# Substitutions in a minibinder against a Weeksellaceae pyrophosphokinase

The target was 2-amino-4-hydroxy-6-hydroxymethyldihydropteridine pyrophosphokinase from Weeksellaceae.

Target sequence: MSQHEATLLLGSNLGDRKINIEVALRRIETEVGVIIEKTDLIITDPVEFDSNNFFCNIAVLIKTQYSPKKLLNLLKTIEREMGRAKDTLIAGGYQDRIIDIDIVLYNGLRFYCKDLEIPHQKHMYERDFSRRLLDALIKHKKQ

Starting minibinder: DDDDDEEEFYESLKNSESFKELKRKIGPEEANKFLLLLIRFLFKDANPEKFKELMKIADKHKEEIRALYATENGGVVVFFSKLQ

Modelled complex:
Amino acid sequence: MSQHEATLLLGSNLGDRKINIEVALRRIETEVGVIIEKTDLIITDPVEFDSNNFFCNIAVLIKTQYSPKKLLNLLKTIEREMGRAKDTLIAGGYQDRIIDIDIVLYNGLRFYCKDLEIPHQKHMYERDFSRRLLDALIKHKKQ
Amino acid sequence: DDDDDEEEFYESLKNSESFKELKRKIGPEEANKFLLLLIRFLFKDANPEKFKELMKIADKHKEEIRALYATENGGVVVFFSKLQ
Repeated sequence: MSQHEATLLLGSNLGDRKINIEVALRRIETEVGVIIEKTDLIITDPVEFDSNNFFCNIAVLIKTQYSPKKLLNLLKTIEREMGRAKDTLIAGGYQDRIIDIDIVLYNGLRFYCKDLEIPHQKHMYERDFSRRLLDALIKHKKQ
Repeated sequence: DDDDDEEEFYESLKNSESFKELKRKIGPEEANKFLLLLIRFLFKDANPEKFKELMKIADKHKEEIRALYATENGGVVVFFSKLQ
């Protein structure tokens, strides 16, 4: 059994946000796992972030062979490579990002360490857009 | 650093009152095996055979393991849902 279920939440508030998300999804399918379900893209108000830019967000359900910390490291590498390629030319501040990829859920695991929290606290309990996306993903699953 | 996270988590859990209680309830051999398989899964790899071993112990002792908690430093609450 080499397939674990992970729920990821992606966001972009810099550059061509829709394309950034599409590039990230392609890298996830190439390097990380298989996308089983995804939501529609939504646009979120920048008021909740210290940014003048709106966000495009999507949630995806993937199957992956990677452990929680290895998955985190792979996703951080994607973020860094996508962000580093464009950061110095178009970044408005260090809170603005070409792409963010967060692990929200991993199987039924509850796991907290220095730099990984599963379930992701802010997406689960503080952010309305995240809950809407997560609910939409559940609607797509058999249940 | 990632390697330091693994060591901190292991030491925190190994020394926690929750793990001490787990050892009392299921025995030190099963508890220590669970701990090592859990650390491997969380921080190193999700090898299918090792994950099956982890889930066997978790399922066999599900009541005891659902109550397992670690301290704030590297703390964990471990719940396993069934995969299919």

None of these binders was made or assayed; all structures and outcomes are predictions.

## Design 1: L42K and D45S

The starting binder, the first reference, received L42→K/D45→S. In helix 3, L42 lay against target L109 and F111 and shared a main-chain hydrogen bond with K69, while loop residue D45 grazed target S67. The modelled interface deteriorated sharply, and the binder could not be placed reliably. Burying a charge among nonpolar side chains was a plausible cause, although either substitution could have contributed.

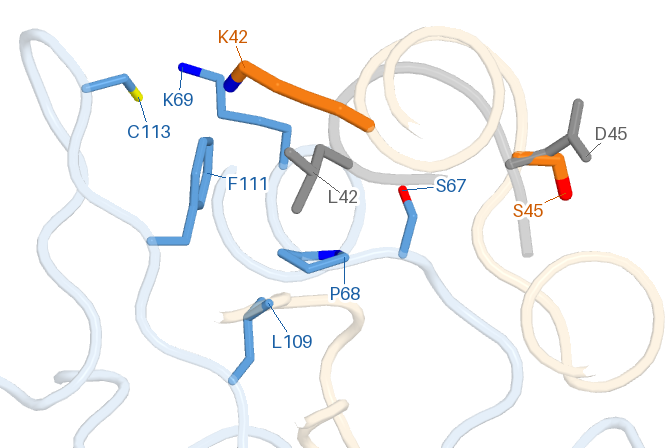
L42→K/D45→S overlaid on the reference pose near target S67, L109 and F111, with old side chains gray, new ones orange and target residues blue. Dashes in these pictures mark polar contacts in a single prediction; some don't hold up in repeat predictions, and the text doesn't count them.

## Design 2: D1→I/L42→K

The same lysine replaced the leucine facing target L109 and F111, now alongside a substitution at binder D1, which had no lasting contact. By the model, this design was far less likely to bind. No dependable binding mode emerged. The lysine common to both designs was the natural suspect, though it was never tried alone.

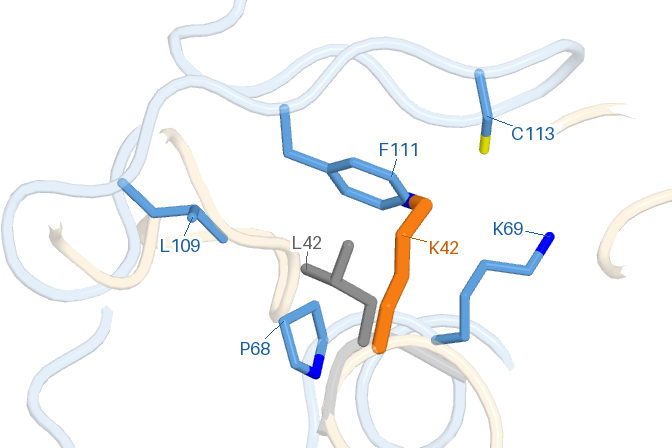
L42→K overlaid on the reference pose beside target K69, L109 and F111.

## Design 3: F9→M/F43→D

Binder F9 in helix 1 and F43 in helix 3 both rested on target F111, and F43 also lay along K69. The design was markedly inferior by the score, and its placement was uncertain. A short, charged aspartate may have been a poor substitute for a ring against the lysine's hydrocarbon stem.

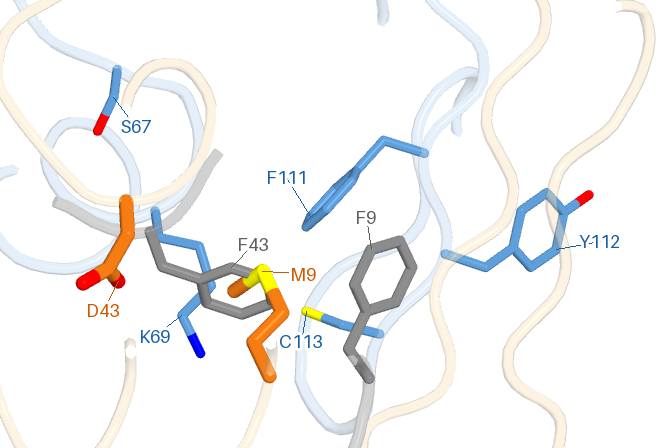
F9→M/F43→D with target K69, F111 and C113.

## Design 4: V77→M/F79→L

In helix 6, V77 brushed target R110 and F111, and F79 leaned on R110. The modelled interaction got weaker. M77 only skimmed target R110 and Y112, while L79 kept the R110 contact. Leucine perhaps covered the flat arginine group less well than a ring, but the contacts offered no clear explanation.

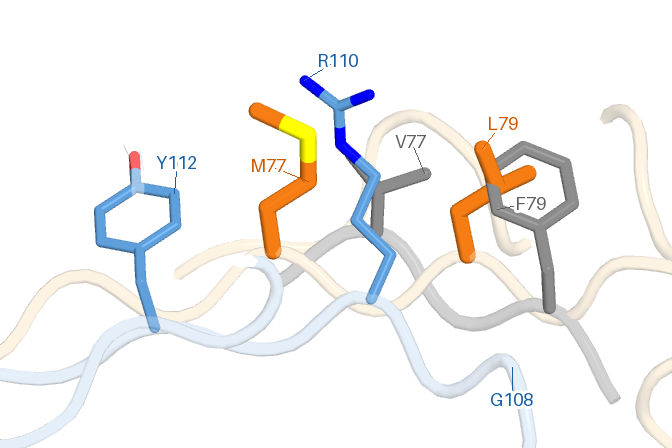
V77→M/F79→L near target G108, R110 and Y112.

## Design 5: E8→D

This substitution shortened a helix 1 acid that had no regular partner on the target. Predicted binding was essentially unchanged, and the reference stayed. D8 formed a salt bridge with target K114, and binder F41 reached target H4. Exposed ion pairs often barely repay the cost of shedding water, which may have applied here.

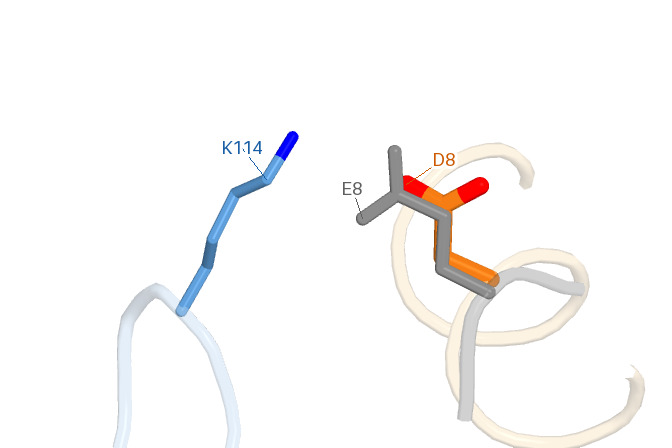
E8→D and target K114.

## Design 6: L42→F

An aromatic ring replaced the leucine that met target L109 and F111. This was expected to hurt binding. F42 touched target P68 and F111 but left L109, and its backbone hydrogen bond moved from K69 to S67. Binder F43 also lost target F111. The ring was probably too bulky for the site, and new backbone bonds elsewhere did not appear to compensate.

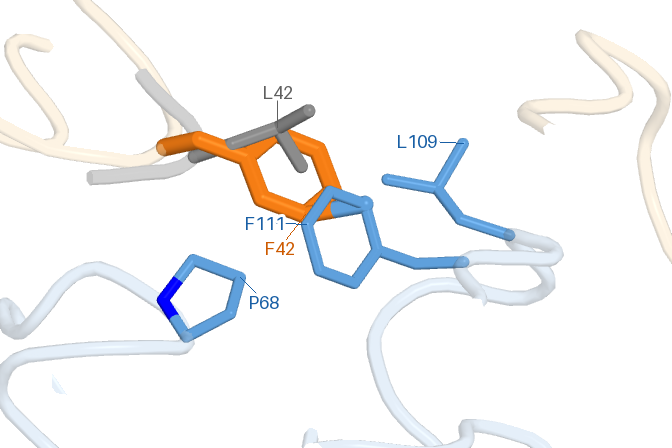
L42→F among target P68, L109 and F111.

## Design 7: V76→G

Binder V76 sat in the loop before helix 6, against target F111. Removing its side chain improved the modelled interface, and this design became the reference. G76 made no persistent contact, so the contacts did not explain the gain. Glycine may have let the loop adopt a less strained conformation.

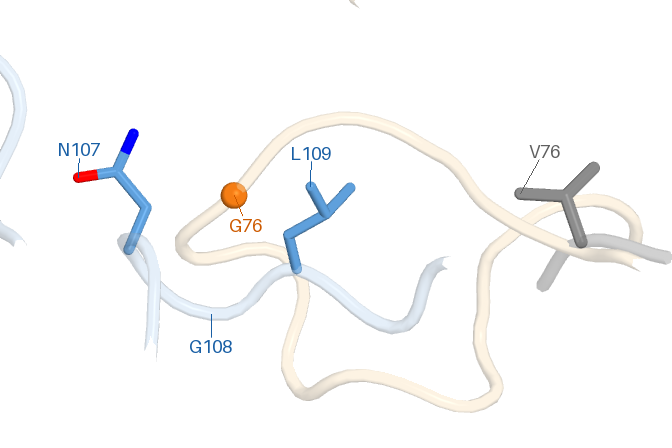
V76→G near target N107, G108 and L109, with the earlier binder overlaid on the new pose.

## Design 8: D5→N/F41→I

D5 in helix 1 formed salt bridges with target K69 and K114, and F41 in helix 3 nestled against target H4, P68 and Y106. The model found the variant much less likely to bind and gave no trustworthy arrangement of the complex. Losing the charge, the broad aromatic face or both could have been responsible.

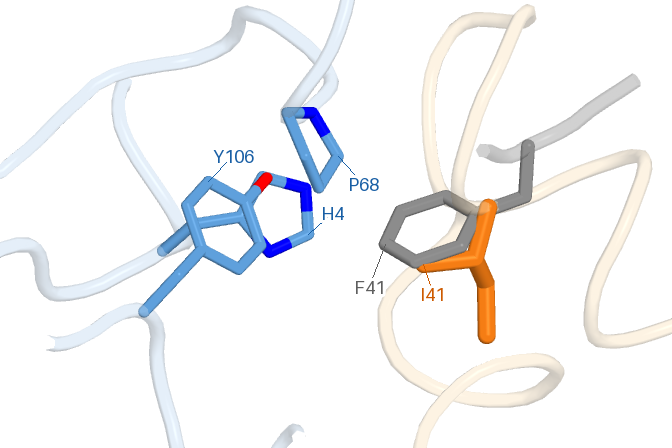
F41→I beside target H4, P68 and Y106.

## Design 9: F41→M/E72→A

Here methionine replaced the ring at target H4, P68 and Y106, and alanine replaced a helix 5 glutamate without a stable contact. By the score, the result was far inferior. The binder's position was unresolved. Together with design 8, this suggested that position 41 needed a ring's shape as well as hydrophobicity, although neither design isolated it.

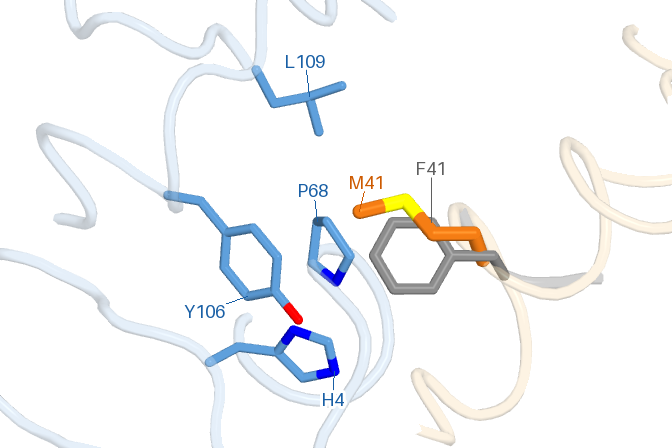
F41→M with target H4, P68, Y106 and L109.

## Design 10: D45→S

The loop aspartate that lightly touched target S67 was now changed alone. The modelled interface deteriorated. S45 hydrogen-bonded to the backbone of target Q65, but the binder shifted: its D5 lost the salt bridge to target K69, and its F9 and F43 left target F111. The new bond apparently did not offset the rearrangement.

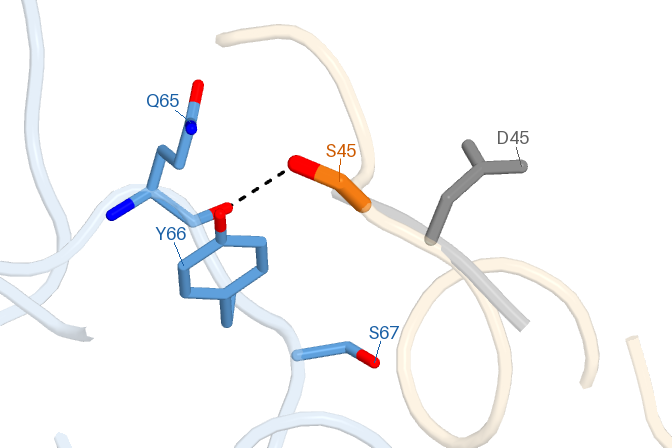
D45→S alongside target Q65, Y66 and S67.

## Design 11: F79→H/F80→L

In the reference, both helix 6 rings made only glancing contact with target R110. Replacing them weakened the modelled interaction. H79 settled on target R110 and L80 on F111, while the binder moved and its F9 and F43 came away from F111. Closer contact at helix 6 may have come at the expense of the fit elsewhere.

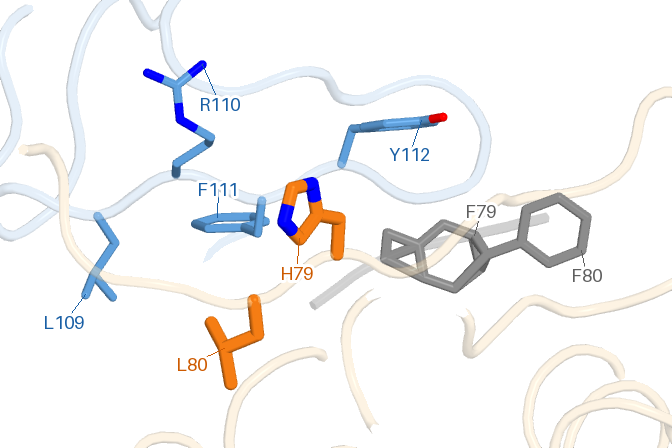
F79→H/F80→L near target R110 and F111, with the earlier binder overlaid on the new pose.

## Design 12: F9→M/A46→I

Binder F9 contacted target F111, and loop residue A46 fitted against target H4 and S67. The design was about level with the reference by the score and was not kept. In a shifted pose, M9 met target C113 and the I46 backbone bonded to target S2. Binder F41 gained target L109 and F111, perhaps balancing losses such as the salt bridge from binder D5 to target K69. Tolerance of M9 here pointed toward F43→D as the main liability in design 3.

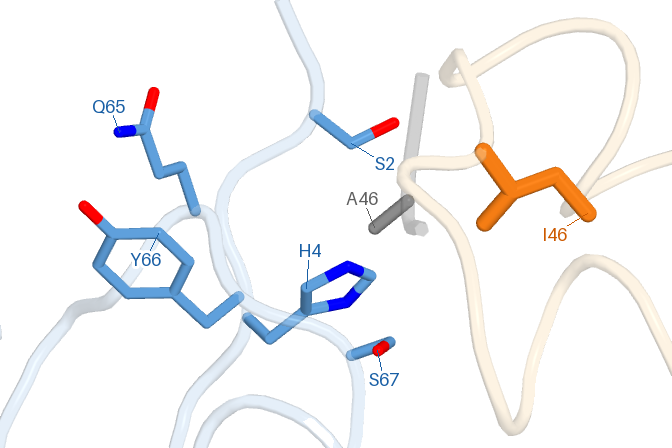
A46→I with target S2, H4 and S67.

## Design 13: L42→I/V78→G

L42 still lay against target L109 and F111, whereas V78 in helix 6 had no consistent partner. The pair was expected to help binding and was carried into the reference. I42 kept target F111 and the main-chain bond with K69, and added a backbone bond to S67. G78 made a main-chain bond with target R110.

As the binder repositioned, its F41 and F51 reached target L109, and its F9 and F43 left F111, so those F111 contacts were evidently dispensable. Isoleucine plausibly suited the site by avoiding both lysine's charge and phenylalanine's bulk, but its contribution could not be separated from the glycine's.

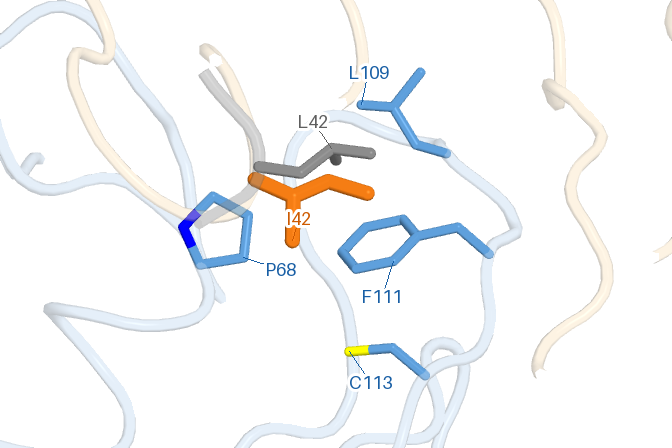
L42→I among target P68, L109, F111 and C113.

## Design 14: F43→I/P48→V

Binder F43 now rested on target K69, and P48 in helix 4 had no sustained contact. The modelled interaction became much weaker. I43 only brushed target S67, K69 and K70, although V48 touched S2. Binder D2 lost its bond to target N73, and F41 lost target L109. Like aspartate, isoleucine may have lacked the ring's reach, though removing the proline could also have disturbed the start of helix 4.

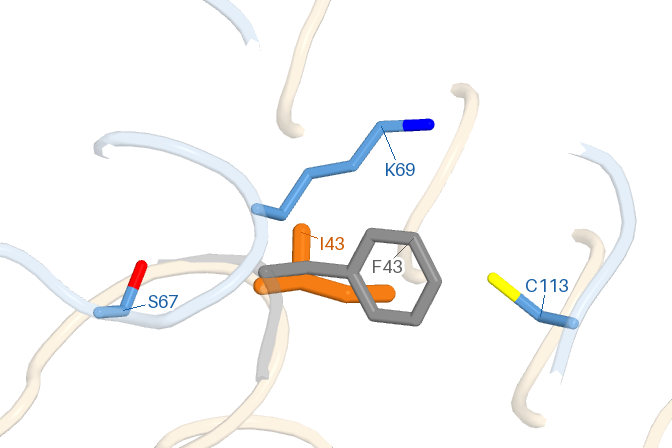
F43→I near target S67, K69 and C113.

## Design 15: D2→E/G75→A

D2 in helix 1 hydrogen-bonded to target N73, and loop residue G75 grazed target Y112. This variant was less likely to bind, by the model. E2 touched N73 without the hydrogen bond, A75 remained marginal, and binder M55 lost target L109. The extra methylene may have misaligned the carboxylate, or alanine may have constrained the loop.

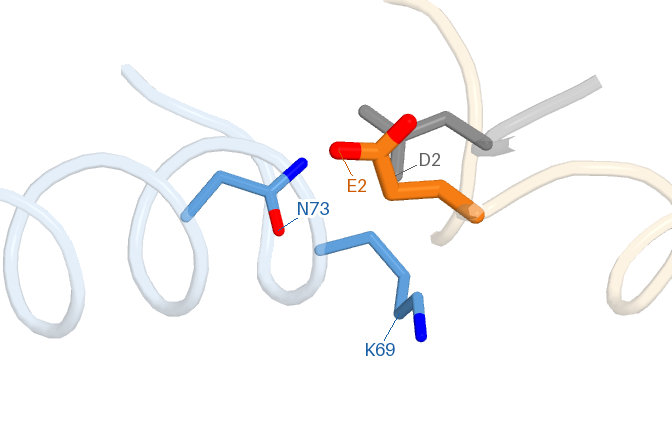
D2→E with target K69 and N73.

## Design 16: F51→Y/N73→K

F51 in helix 4 contacted target H4, N107 and L109, while the binder's own N73, in helix 5, had no settled contact. The design was superior by the score and became the reference. Y51 stayed against target H4 and hydrogen-bonded to N107. K73 lay against target Y112 and formed a salt bridge with E117. Each substitution supplied a polar group suited to its neighbour, so either or both could have produced the gain.

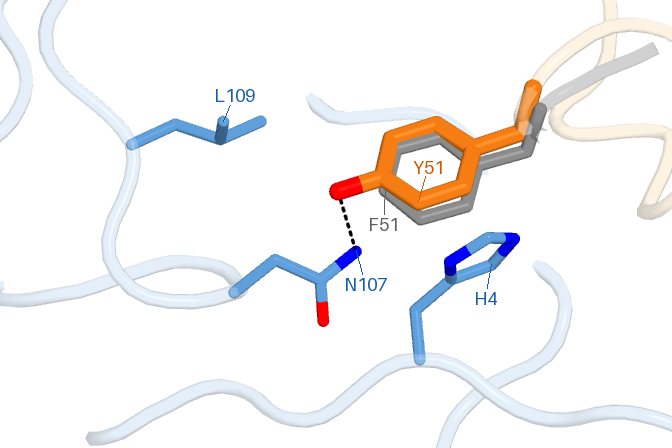
F51→Y beside target H4, N107 and L109.

## The final design: L42→I/F51→Y/N73→K/V76→G/V78→G

Design 16 was the best overall, far superior to the start by the score and with a confidently predicted interface.

Final sequence: DDDDDEEEFYESLKNSESFKELKRKIGPEEANKFLLLLIRFIFKDANPEKYKELMKIADKHKEEIRALYATEKGGGVGFFSKLQ

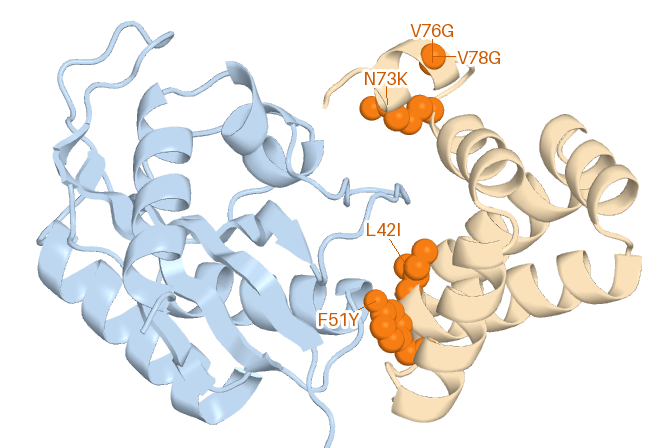
The final complex, with the target pale blue, the binder pale orange and side chains that differ from the start as orange spheres.

## What the predictions favored

The predictions favored a nonpolar core on binder helix 3: an aromatic residue at 41 against target P68, Y106 and L109, a branched aliphatic residue at 42 against F111 with its backbone bonded to S67 and K69, and a ring at 43 against K69 and C113.

Around that core, they favored aspartates at binder positions 2 and 5, the first facing target N73 and the second K69 and K114. Tyrosine at 51 and lysine at 73, introduced together, complemented target N107 and E117. Glycine was favored at 76, and at 78 in combination with I42.

They argued against charge or extra bulk at 42, serine at 45 and loss of the rings at 41, 43 or 79, although most of that evidence came from paired substitutions. An added hydrogen bond or salt bridge did not by itself ensure better predicted binding.